The target is the ribosomal-processing cysteine protease Prp from Faecalicoccus: MIHISIHQTDEDCEITIDGHAQYAEPGKDIVCSAVSTLFDTLMSALQLSSSEVYEYEDPPKARIKRVDEWAGSSIDIFRIGVRGVEAQYPDYVSVSDW

The starting binder is a nanobody: QVQLVETGGGLVQAGGSLRLSCAASGNTLSFDVMGWYRQAPGKQRELVAAITNTGVIRYADSVQGRFTISRDNAKNAVYLQMNSLTPEDTAVYFCNATVRRTSGERRIERYWGQGTQVTVSS

The site on the target spans helical residues, including Asp40, Met43, Gln47, Leu48 and Trp70, a loop at Ser49 to Ser51, and a strand carrying Val53 and Glu55. Numbering is sequential along each chain and follows no antibody scheme. All structures and binding outcomes here are computed, with no measurements behind them. Each mutant is made from, and compared with, the template, meaning the best design so far.

What is the expected outcome of D32N+V33R+R100Y+R110Q? Binder Asp32 grazes target Gln47, Val33 contacts target Gln47 and Leu48, Arg100 forms salt bridges with target Asp40 and Glu55, and Arg110 hydrogen-bonds to the target's Ser49 backbone. Binding is probably greatly diminished. No reliable pose emerges, and the loss of Arg100's charge is one plausible cause.

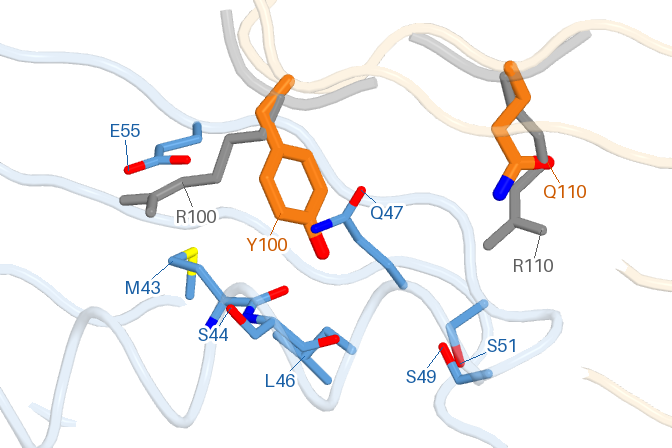
R100Y and R110Q overlaid on the template's pose near target Met43, Ser49 and Glu55, with old side chains gray, new ones orange and target residues blue. These views use one predicted model apiece and draw its polar contacts as dashes; only those that persist from model to model count as bonds in the text.

Could D32N+T98I weaken the interaction, given that binder Asp32 grazes target Gln47 and Thr98 hydrogen-bonds to it? Unlikely; predicted binding stays similar, and the template is kept. Asn32 remains peripheral, while Ile98 rests against the same glutamine, perhaps making up in packing for the lost bond.

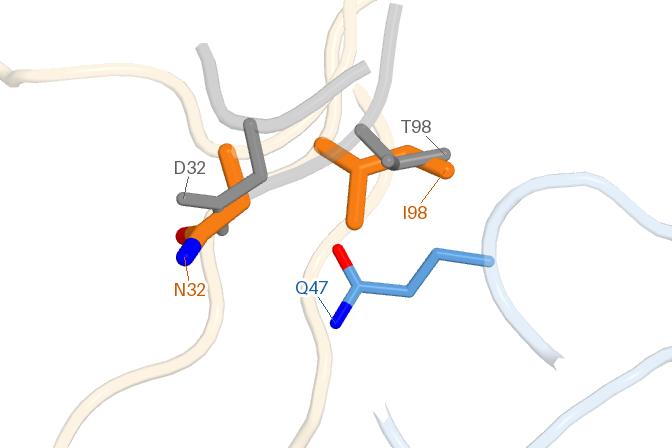
T98I and D32N beside target Gln47.

Does D32T+R100Q+S103V+I108L impair binding? Binder Asp32 and Ser103 are peripheral, Arg100 pairs with the target's acids, and Ile108 lies against target Val53 and Glu55. Yes, predicted binding is severely impaired, with no convincing pose. Neutral glutamine cannot replace the salt bridges, though the other mutations may contribute.

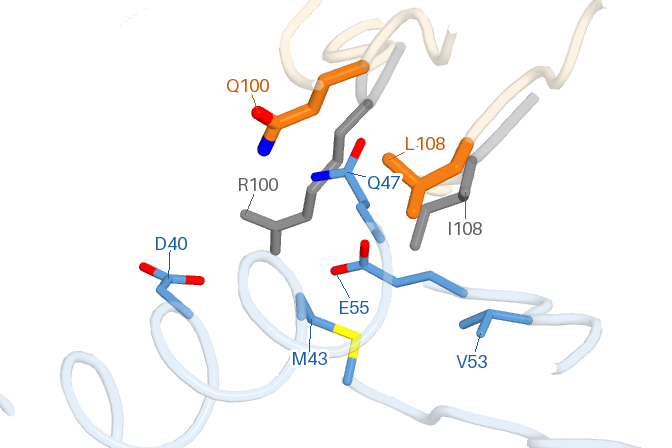
R100Q and I108L overlaid on the template's pose near target Asp40, Val53 and Glu55.

Which direction does binding move with I57T+T98I, where binder Ile57 has no steady contact and Thr98 bonds to target Gln47? Downward, in the prediction. Thr57 stays off the target and Ile98 again meets the glutamine, but binder Tyr37 loses its bond to the target's Ser49 backbone. The contacts at the mutated positions do not explain the decline.

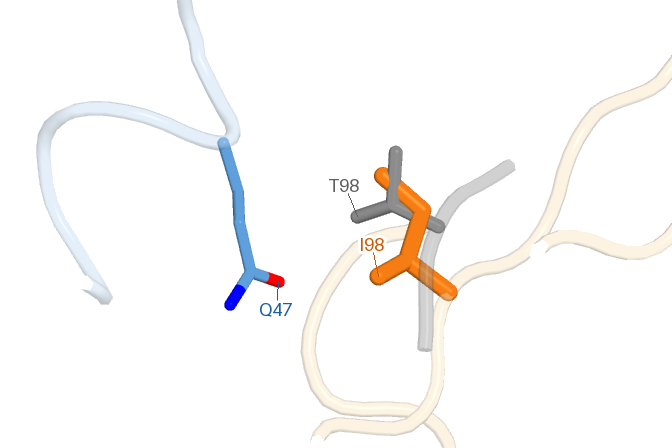
T98I beside target Gln47.

What is expected of I108V+R110Q, when binder Ile108 covers target Val53 and Glu55 and Arg110 bonds to the target's Ser49 backbone? Probably much weaker binding. Val108 hardly reaches the strand and Gln110 makes no lasting contact, suggesting that these side chains are too short.

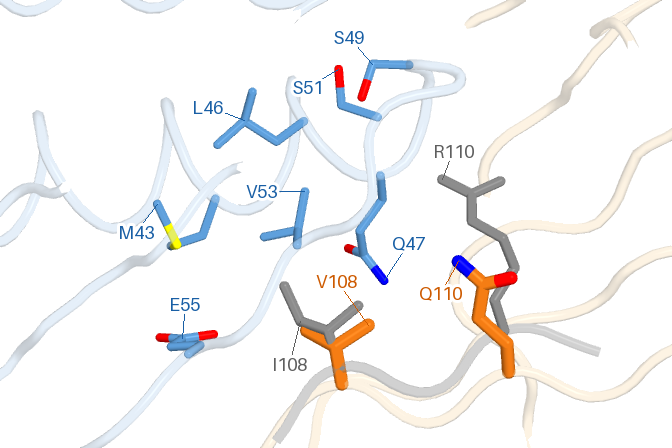
I108V and R110Q near target Ser49, Val53 and Glu55.

Could R58F+R106L weaken the interaction? Binder Arg58 bonds to the target's Leu48 backbone and leans on its Trp70, while Arg106 contacts target Tyr54. Yes, a large loss is predicted, and no dependable pose is found. Phenylalanine's side chain cannot donate that hydrogen bond, which may matter.

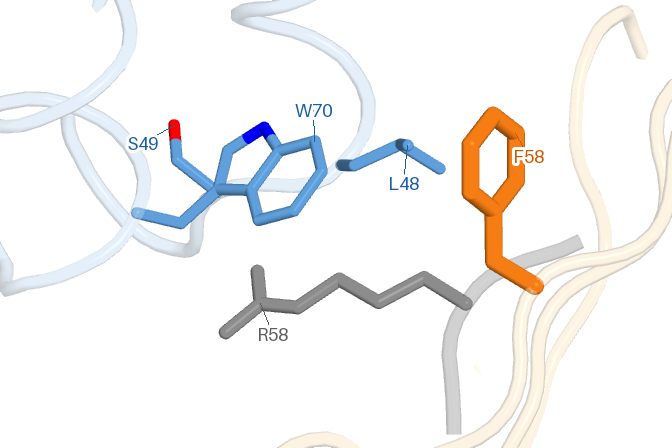
R58F near target Leu48 and Trp70.

Does V33T+T102R+E105K+R107K impair binding? Binder Val33 contacts target Gln47 and Leu48, Thr102 and Glu105 are peripheral, and Arg107 holds target Glu55 by a salt bridge and a backbone bond. No, predicted binding improves, and this mutant becomes the template. Thr33 hydrogen-bonds to target Gln47 and Lys107 keeps the salt bridge, although binder Thr98 and Arg110 lose their hydrogen bonds. The new bond may help, as may added positive charge near an acidic surface.

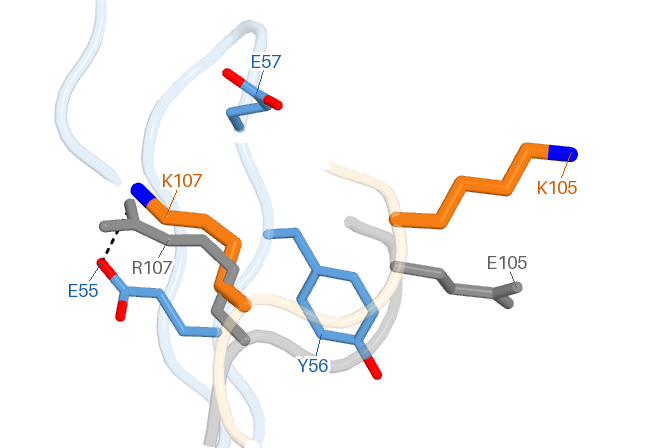
R107K and E105K near target Glu55 and Glu57.

Which way does binding move with R100W+K107H, when binder Arg100 pairs with target Asp40 and Glu55, and Lys107 with the latter? Sharply downward, by prediction, with no credible pose. Tryptophan and mostly neutral histidine presumably leave those acids without partners.

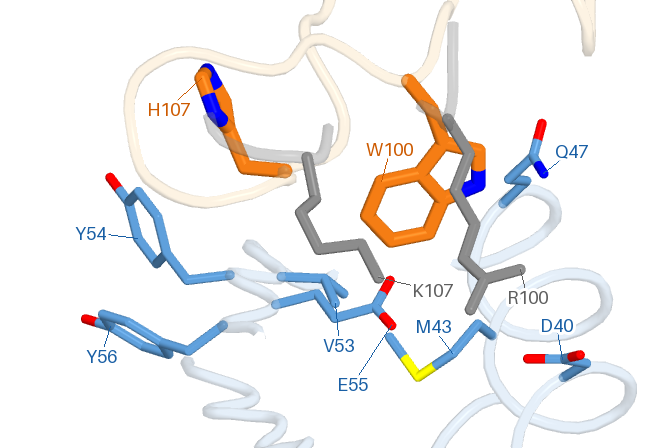
R100W and K107H near target Asp40, Met43 and Glu55.

What is the expected outcome of D32L+G104F, where binder Asp32 skims target Gln47 and the Gly104 backbone bonds to target Glu57? Probably greatly diminished binding. Leu32 gains packing, but Phe104 loses the bond and binder Lys107 its salt bridge. A bulky residue may disturb a loop shape that glycine allows.

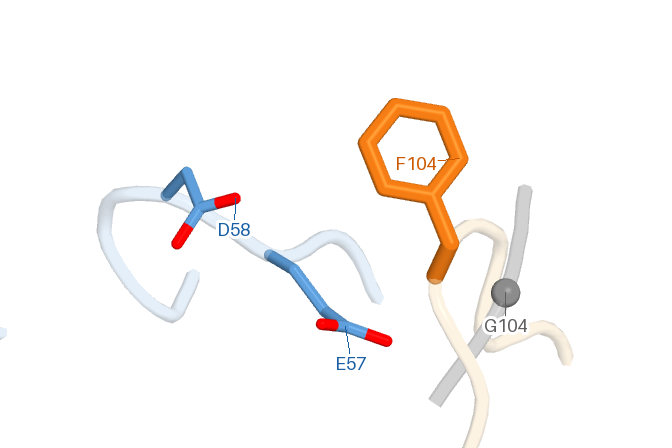
G104F near target Glu57 and Asp58.

Could S103H+K107N weaken the interaction, given that binder Ser103 brushes target Glu57 and Lys107 pairs with target Glu55? Yes, weakening is predicted. Neither new residue makes much contact, and binder Gly104 loses its bond. Binder Arg106 takes over the salt bridge, perhaps cushioning the loss.

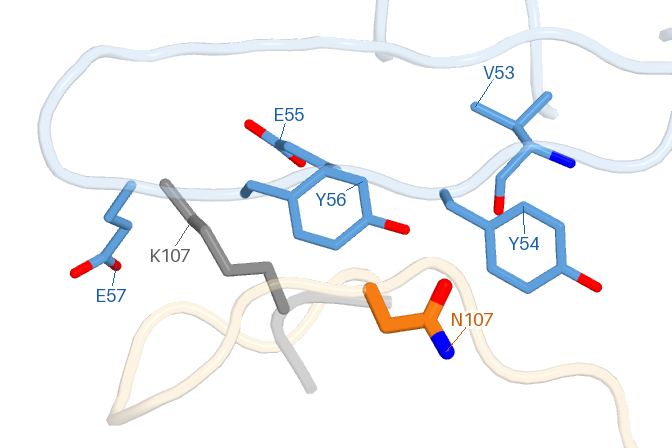
K107N near target Tyr54 and Glu55.

Does R58I+T98H impair binding, when binder Arg58 bonds to the target's Leu48 backbone and Thr98 rests on target Gln47? Yes, modelled binding suffers badly and the pose becomes uncertain. Like phenylalanine, isoleucine lacks a side-chain hydrogen-bond donor, though crowding by His98 is also possible.

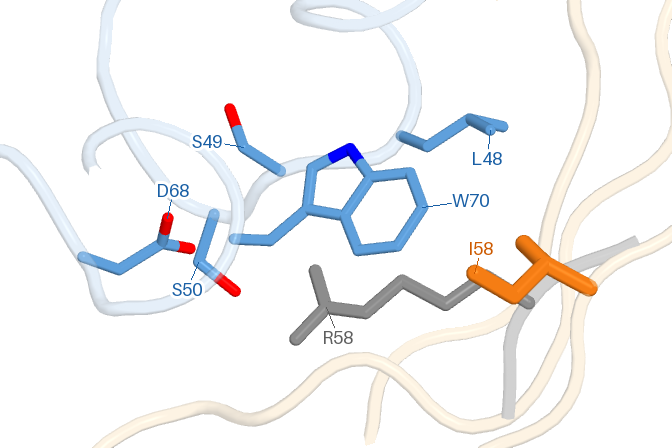
R58I near target Leu48 and Trp70.

Which direction does binding take with T52L+R110Y, where binder Thr52 contacts target Leu48 and Arg110 now only skims target Ser51? Upward, in the prediction, and both mutations are carried forward. Tyr110 hydrogen-bonds to the target's Val53 backbone, while binder Leu52 and Ala50 sit against target Leu48. Either the new bond or the more hydrophobic cover could account for the gain.

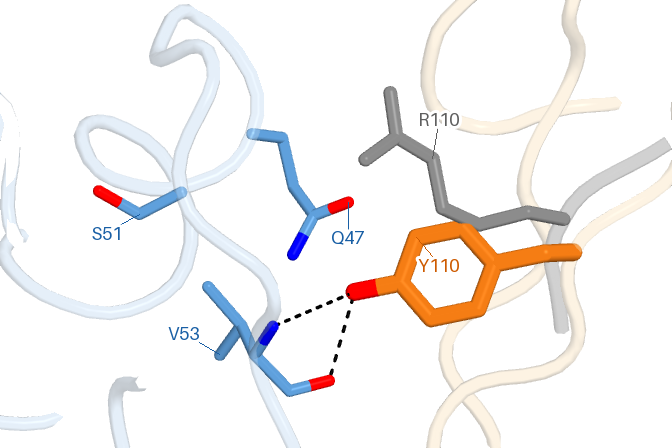
R110Y near target Ser51 and Val53.

What is expected of R58N+T98I, when binder Arg58 engages target Leu48 and Trp70, and Thr98 now scarcely reaches target Gln47? Probably improved binding, making this the template. Asn58 keeps the backbone bond and the tryptophan contact, and binder Val56 joins in around target Leu48. Ile98 packs against target Gln47, to which binder Thr33 regains a bond lost in the previous step. Since earlier mutants with T98I brought no gain, the compact asparagine or the changed surroundings may be responsible.

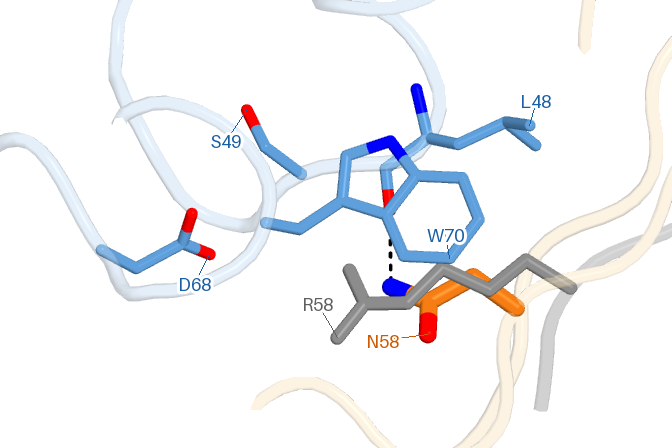
R58N near target Leu48 and Trp70.

Could T33V+N58R weaken the interaction, given that binder Thr33 bonds to target Gln47 and Asn58 to the target's Leu48 backbone? Yes, a steep drop is predicted. Arg58 keeps its bond and even adds a salt bridge to target Asp68, but Val33 offers only packing, and binder Ala50 and Val56 leave target Leu48. These losses seem to outweigh the new charge pair.

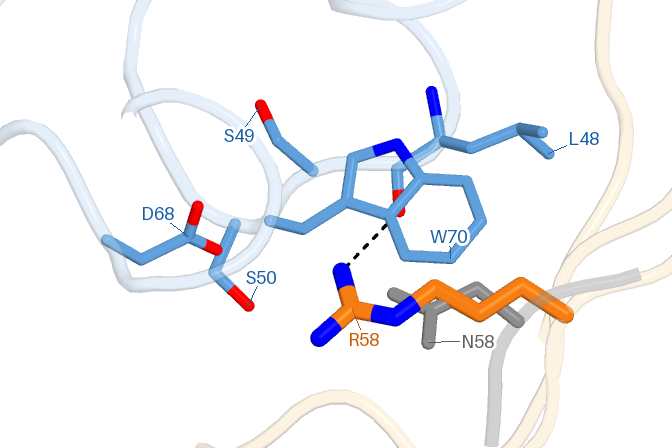
N58R near target Leu48, Asp68 and Trp70.

Does V56I+I98V+K107R+Y110R impair binding? Binder Val56, Ile98 and Lys107 contact target Leu48, Gln47 and Glu55 respectively, and Tyr110 bonds to the target's Val53 backbone. Yes, computed binding is impaired. The conservative replacements keep those partners, whereas Arg110 loses the bond, making it the likeliest cause.

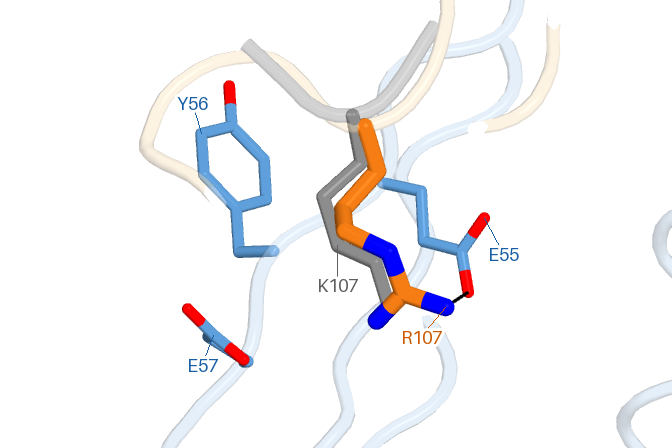
K107R near target Glu55 and Tyr56.

Which way does binding move with R100E+S103T, where binder Arg100 bridges target Asp40 and Glu55 and Ser103 is peripheral? Far downward, by prediction. The pose shifts, Glu100 merely grazes target Gln47, Thr103 has no steady contact, and binder Lys107 loses its salt bridge. Repulsion between acids is the likely reason.

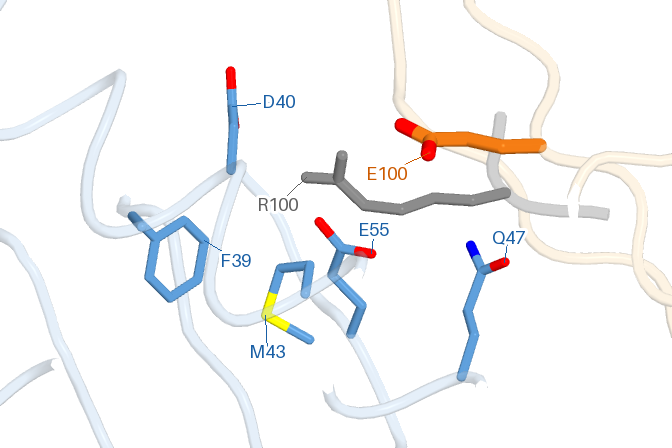
R100E near target Asp40, Met43 and Glu55.

What is the expected outcome of L52N+R102S+G104I+Y110F? Binder Leu52 covers target Leu48, Arg102 is peripheral, Gly104 bonds to target Glu57, and Tyr110 to target Val53. Binding is probably far weaker, with no trustworthy pose. Losing hydrophobic cover, glycine's flexibility or tyrosine's hydroxyl could each contribute.

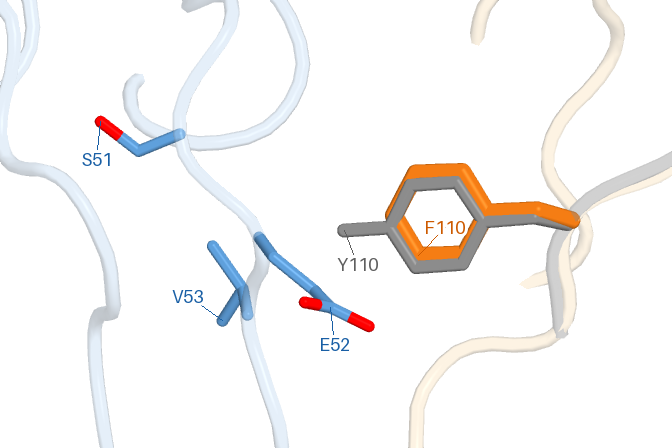
Y110F overlaid on the template's pose near target Ser51 and Val53.

The best design overall, predicted to bind far better than the start, carries V33T+T52L+R58N+T98I+T102R+E105K+R107K+R110Y: QVQLVETGGGLVQAGGSLRLSCAASGNTLSFDTMGWYRQAPGKQRELVAAILNTGVINYADSVQGRFTISRDNAKNAVYLQMNSLTPEDTAVYFCNAIVRRRSGKRKIEYYWGQGTQVTVSS

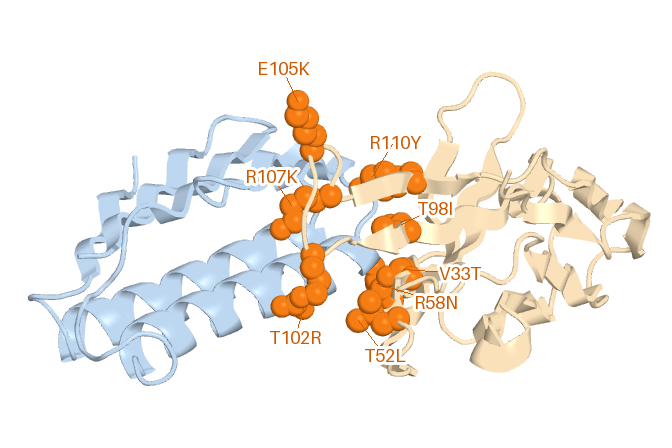
The final complex, with the target pale blue, the binder pale orange and the mutated side chains as orange spheres.

The predictions favor a binder that meets target Asp40 and Glu55 with positive charge, here Arg100 and Lys107. Around target Leu48 they favor hydrophobic Ala50, Leu52 and Val56, with a compact donor, Asn58, for its backbone. Target Gln47 is served by a hydrogen bond from binder Thr33 and packing from Ile98. Along the target strand and the loop beyond it, the preferred binder residues are Ile108 for reach, Tyr110 for its hydroxyl and Gly104 for its backbone bond.

The changes to avoid are neutral or acidic residues at binder position 100, loss of charge at 107, nonpolar residues at 58, bulk at 104 and a shorter side chain at 108. Because every mutant combines mutations, each single-position preference remains an inference.